Biochemist: A leucine in one of the target's loops has a cluster of binder side chains around it. The target is an OB-fold nucleic acid binding domain-containing protein from Flavobacteriaceae, and its partner is a 63-residue minibinder.

Target: MEAKPEVYLNAETLISHFKNKDENFLEAEKIVSIEGTIKEINSLNNRMTILLEGGVDESACVICDMQTDQTKGLKKFKPKDTIRLKGVFKGFLKDAIFLNCVISQRKINE

Starting binder: GNPRLIKRIILKSDGVEYFIDIYDDGTAYLYPADEEPDPDNYIIRVSVEDAIFLAEVIIKRHQ

Structural biologist: That is the target's Leu93, met by the binder's strands and helix; the helix also lies across the target's sheet. All structures and binding changes here are computed, with no measurement to confirm them.

Biochemist: What does mutating the binder's isoleucine 44 to leucine and isoleucine 58 to glutamate do to affinity?

Structural biologist: It raises predicted affinity, making this the working design. Both isoleucines touched the target's Leu93 and Ile97. Leu44, on a strand, gives up those contacts, while neighbouring Ile43 gains the target's Lys90 and Gly91. Glu58, on the helix, keeps Leu93 and hydrogen-bonds to the target's Lys94 backbone, which may offset the like charge of nearby Asp95.

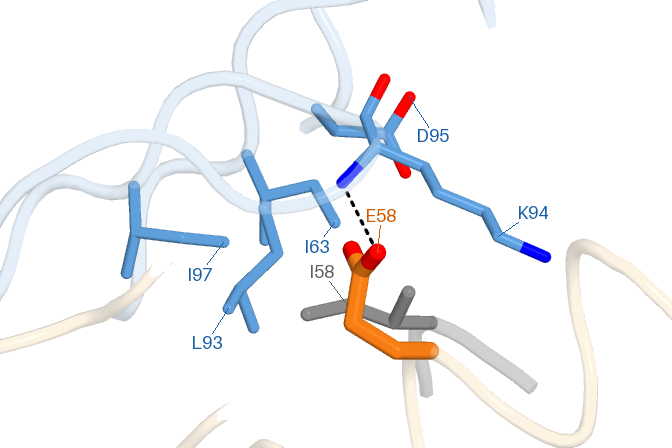
Isoleucine 58 to glutamate, old side chain gray and new orange, with the target's Leu93, Lys94 and Asp95 in blue. Only one of the repeated predictions is pictured each time, with dashes for its possible hydrogen bonds; the discussion ignores those that don't recur across predictions.

Biochemist: What is the verdict on phenylalanine 53 to methionine with histidine 62 to phenylalanine?

Structural biologist: Very unfavourable; predicted binding falls sharply. On the helix, Phe53 covers the target's Leu44, Arg47 and Thr49, whereas methionine reaches only Arg47 and Asp65. Phe62 cannot make histidine's hydrogen bond to the target's Asp95. Either loss could matter.

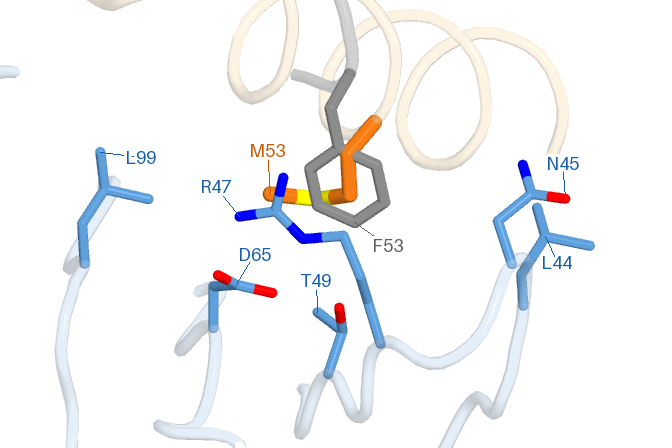
Phenylalanine 53 to methionine, near the target's Leu44, Arg47 and Thr49.

Biochemist: Does phenylalanine 53 to tyrosine with valine 57 to alanine strengthen or weaken binding?

Structural biologist: It is predicted to weaken it greatly. Tyrosine's hydroxyl bonds to the target's Thr49, but alanine is too short for valine's contact with the target's Ile63. The binder shifts, and its Glu56 loses a hydrogen bond to the target's Asn45.

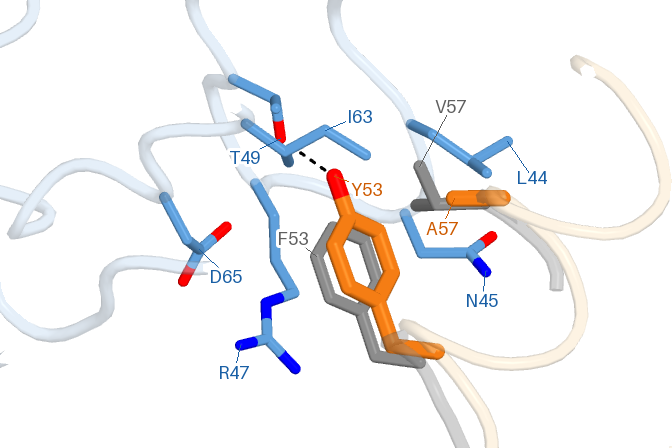
Phenylalanine 53 to tyrosine and valine 57 to alanine, beside the target's Thr49 and Ile63.

Biochemist: Tell me whether glutamate 49 to aspartate with leucine 54 to phenylalanine improves affinity.

Structural biologist: No, predicted affinity drops. Either acid at 49 only grazes the target's Arg47. Leu54 rests on the target's Ile97 and Leu99; phenylalanine also reaches Ile63 and Asp65, but may be too bulky, as the binder's Ile43 loses its new contacts.

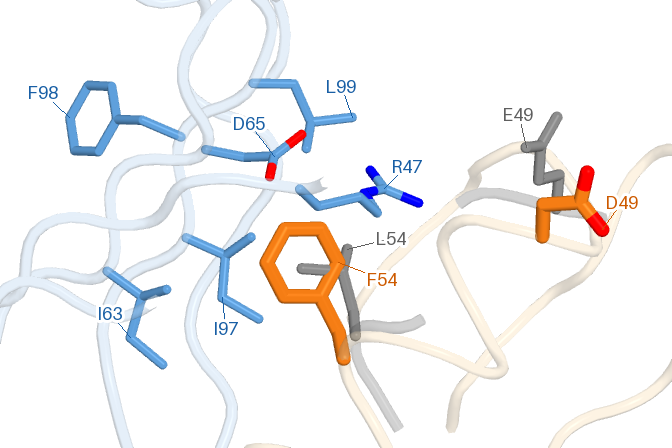
Leucine 54 to phenylalanine and glutamate 49 to aspartate, with the target's Arg47, Ile97 and Leu99.

Biochemist: How does affinity respond to tyrosine 42 to proline with phenylalanine 53 to alanine?

Structural biologist: It falls in the prediction. Tyr42, in a loop, brushes the target's Gly91 and Phe92; proline makes no lasting contact. Ala53 keeps only the target's Arg47, uncovering Leu44 and Thr49.

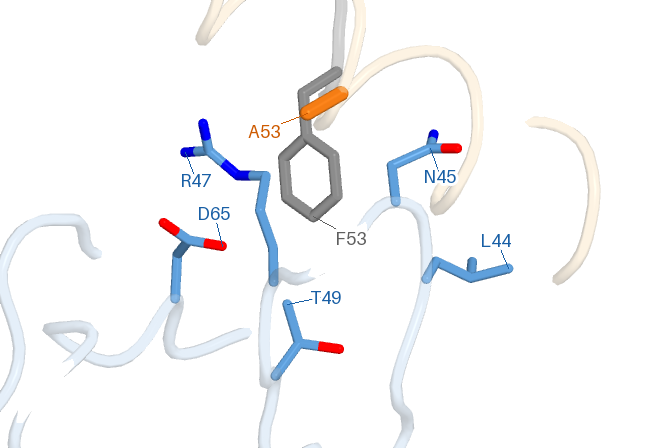
Phenylalanine 53 to alanine, facing the target's Leu44, Arg47 and Thr49.

Biochemist: How would you judge phenylalanine 53 to tyrosine with leucine 54 to glutamate?

Structural biologist: Strongly unfavourable for predicted binding, and the binder has no reliable placement. I can only infer that a charge suits the target's greasy Ile97 and Leu99 poorly, and tyrosine may contribute too.

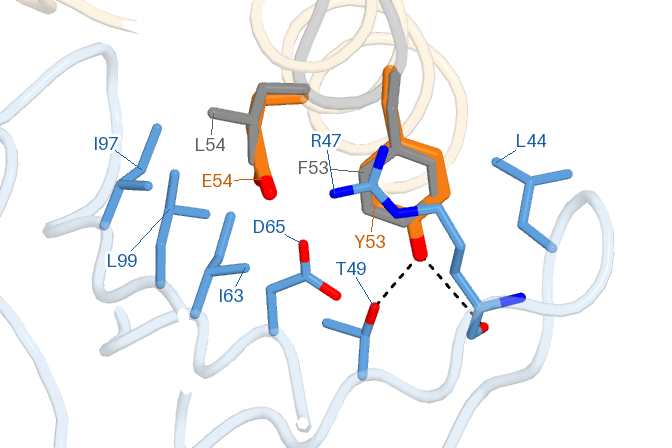
Phenylalanine 53 to tyrosine and leucine 54 to glutamate, with the target's Thr49, Ile97 and Leu99.

Biochemist: Is binding stronger or weaker with leucine 54 to arginine and histidine 62 to tyrosine?

Structural biologist: Far weaker, by prediction, again without a trustworthy complex. Arginine would bring the opposite charge to the same hydrophobic patch, while tyrosine might disrupt the hydrogen bond to the target's Asp95.

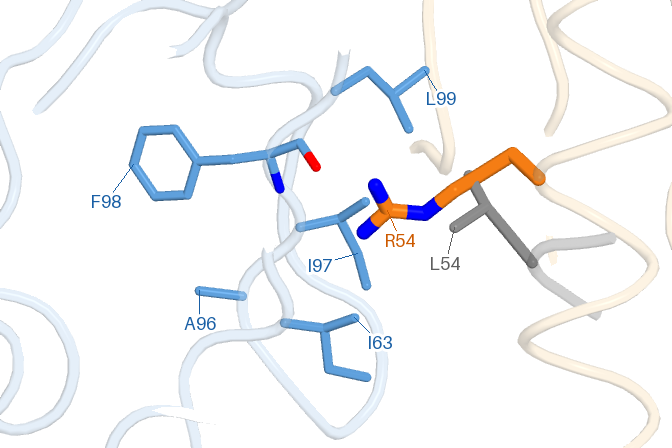
Leucine 54 to arginine, laid onto the earlier design's pose near the target's Ile97 and Leu99.

Biochemist: Does aspartate 38 to glutamine with aspartate 50 to arginine improve affinity?

Structural biologist: No, predicted affinity plunges and the binding position is uncertain. Asp38 sits in a loop near the target's like-charged Glu23. Asp50, on the helix, forms a salt bridge with the target's Arg47, which another arginine would presumably repel.

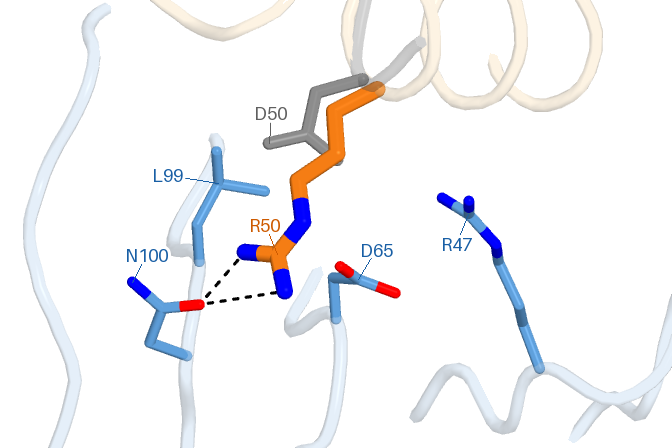
Aspartate 50 to arginine, near the target's Arg47, Asp65 and Leu99.

Biochemist: What happens to affinity with aspartate 38 to tyrosine and aspartate 50 to glutamine?

Structural biologist: It is predicted to fall. Tyr38 finds no stable partner. Gln50 still touches the target's Leu99 but loses the salt bridge, suggesting that the negative charge matters.

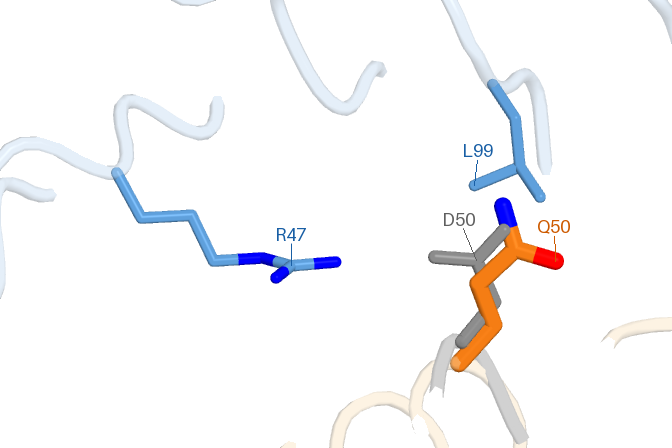
Aspartate 50 to glutamine, beside the target's Arg47 and Leu99.

Biochemist: Your verdict on tyrosine 18 to tryptophan with glutamate 58 to lysine?

Structural biologist: Very unfavourable; computed binding drops steeply. Trp18, on a strand, keeps the target's Leu93 and adds Lys94. Lys58 trades packing on Leu93 for a hydrogen bond to its backbone, and forms a salt bridge with the target's Asp95. These plausible contacts hardly explain the loss.

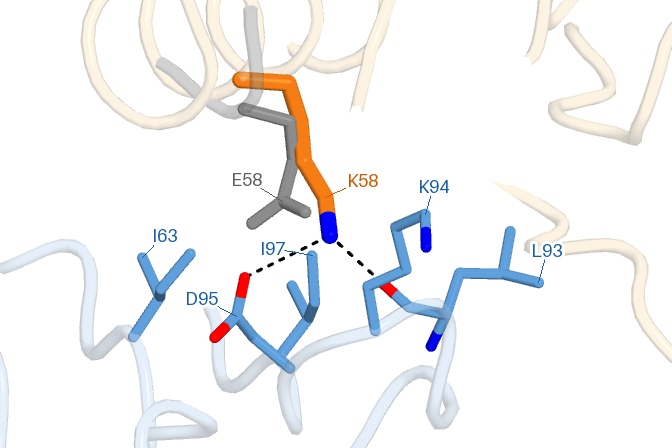
Glutamate 58 to lysine, near the target's Leu93, Lys94 and Asp95.

Biochemist: Does isoleucine 43 to leucine with leucine 54 to isoleucine strengthen or weaken binding?

Structural biologist: It is predicted to strengthen it, and both mutations join the working design. Leu43 only skims the target's Lys90, where isoleucine packed from Lys90 to Ile97, but the binder's Leu44 gains the target's Leu93, and Phe53 gains Asp65. Ile54 keeps the target's Ile97 and Leu99. Perhaps the binder seats better.

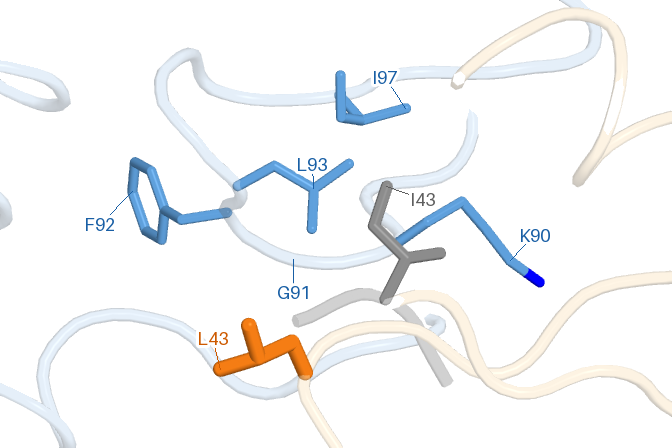
Isoleucine 43 to leucine, beside the target's Lys90, Gly91 and Leu93.

Biochemist: Is affinity improved by aspartate 34 to glutamate with glutamate 58 to glutamine?

Structural biologist: No, predicted affinity declines. The longer loop residue at 34 loses a salt bridge to the target's Lys94. Gln58 keeps its packing and hydrogen-bonds to the target's Asp95 side chain instead of its backbone. Removing that like charge brings no net gain in this pair.

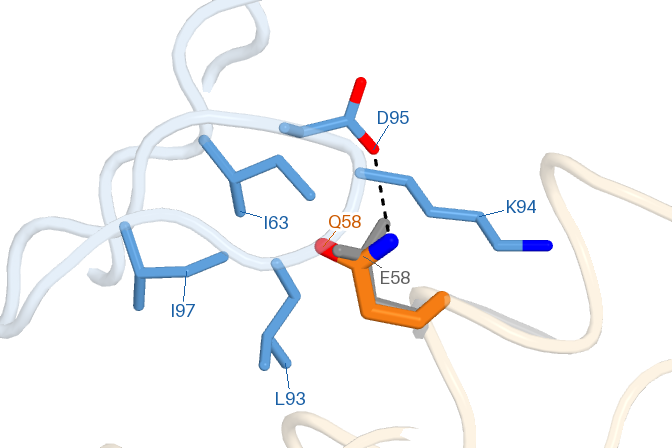
Glutamate 58 to glutamine, near the target's Leu93 and Asp95.

Biochemist: What does phenylalanine 53 to alanine with histidine 62 to arginine do to affinity?

Structural biologist: It lowers predicted affinity. Arg62 turns histidine's hydrogen bond with the target's Asp95 into a salt bridge, but Ala53 again retains only Arg47, and the binder's Glu58 loses its backbone bond to the target.

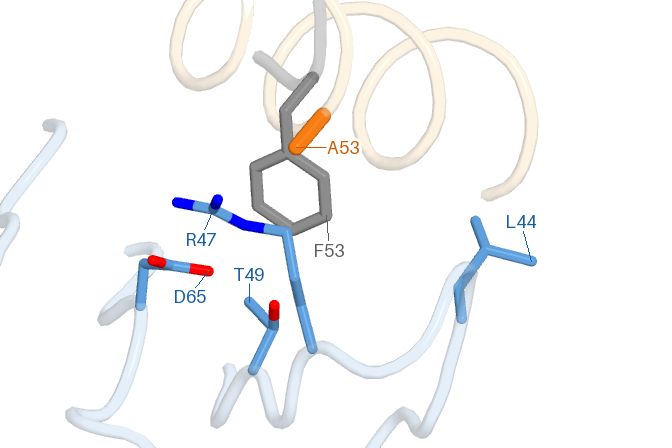
Phenylalanine 53 to alanine, with the target's Leu44, Arg47, Thr49 and Asp65.

Biochemist: How do you rate leucine 11 to phenylalanine with leucine 30 to isoleucine?

Structural biologist: Favourable; predicted binding rises, so this becomes the working design. Both lie on strands. Phe11 just reaches the target's Leu93, which leucine did not, and Ile30 keeps its contact there. The binder's Asp14 and Val16 now meet the target's Lys94, with Asp14 taking over Asp34's salt bridge. The two mutations' shares cannot be separated.

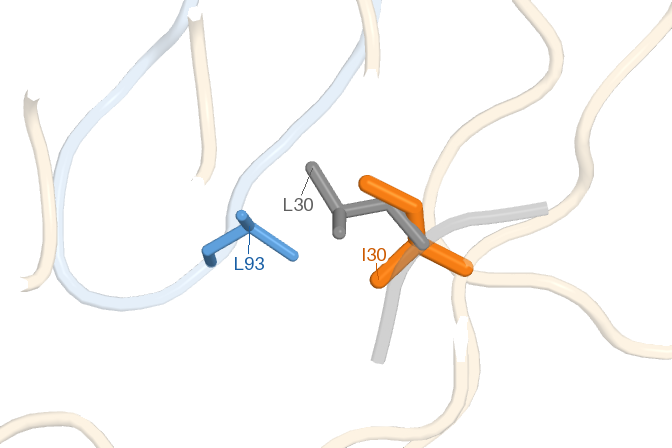
Leucine 30 to isoleucine, against the target's Leu93.

Biochemist: Would aspartate 50 to proline with isoleucine 54 to threonine strengthen or weaken binding?

Structural biologist: The prediction is much weaker binding, with no dependable pose. Proline removes the charge facing the target's Arg47 and may distort the helix; threonine offers less hydrophobic surface to the target's Ile97 and Leu99.

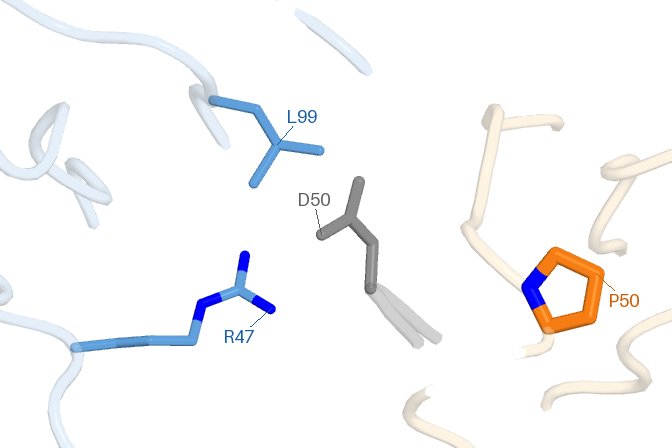
Aspartate 50 to proline, laid onto the earlier design's pose near the target's Arg47 and Leu99.

Biochemist: Does glutamate 35 to lysine with valine 57 to isoleucine improve affinity?

Structural biologist: No, predicted affinity is about steady, so neither is kept. Loop position 35 makes no lasting contact either way, and Ile57 touches the target's Ile63 as valine does.

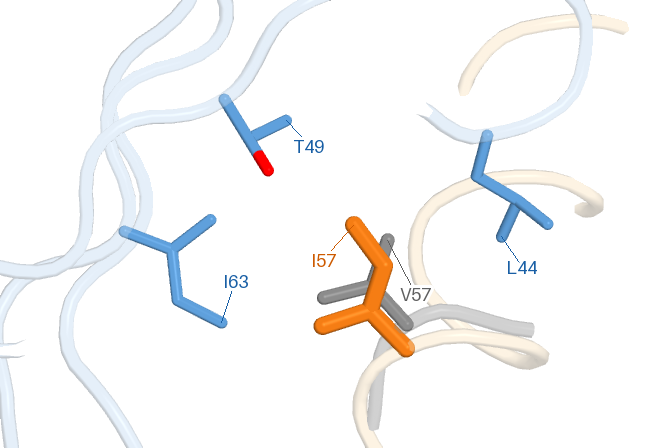
Valine 57 to isoleucine, near the target's Leu44, Thr49 and Ile63.

Biochemist: Which design is best overall?

Structural biologist: The one carrying Phe11, Ile30, Leu43, Leu44, Ile54 and Glu58. Its predicted binding is far better than the starting binder's, and its interface is confidently modelled.

Final binder: GNPRLIKRIIFKSDGVEYFIDIYDDGTAYIYPADEEPDPDNYLLRVSVEDAIFIAEVEIKRHQ

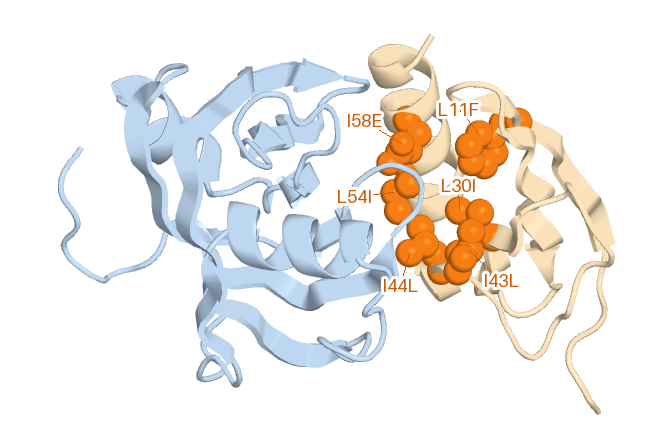
The final complex, target pale blue and binder pale orange, with side chains that differ from the start as orange spheres.

Biochemist: What does this target want from a binder?

Structural biologist: The predictions favour a hydrophobic cradle for the target's Leu93, made by binder positions 18, 30, 43 and 44. Along the helix they favour Asp50 against the target's Arg47, Phe53 over Leu44 and Thr49, leucine or isoleucine at 54 on Ile97 and Leu99, and valine or isoleucine at 57 on Ile63. The binder's Glu58, Arg61 and His62 supply polar contacts around the target's Asp95, and a loop aspartate pairs with Lys94.

Since the mutations come in pairs, individual blame is uncertain. Still, the predictions argue against losing the acids at 50 and 58, replacing Phe53 or His62, shrinking 57, or making 54 charged, polar or bulky.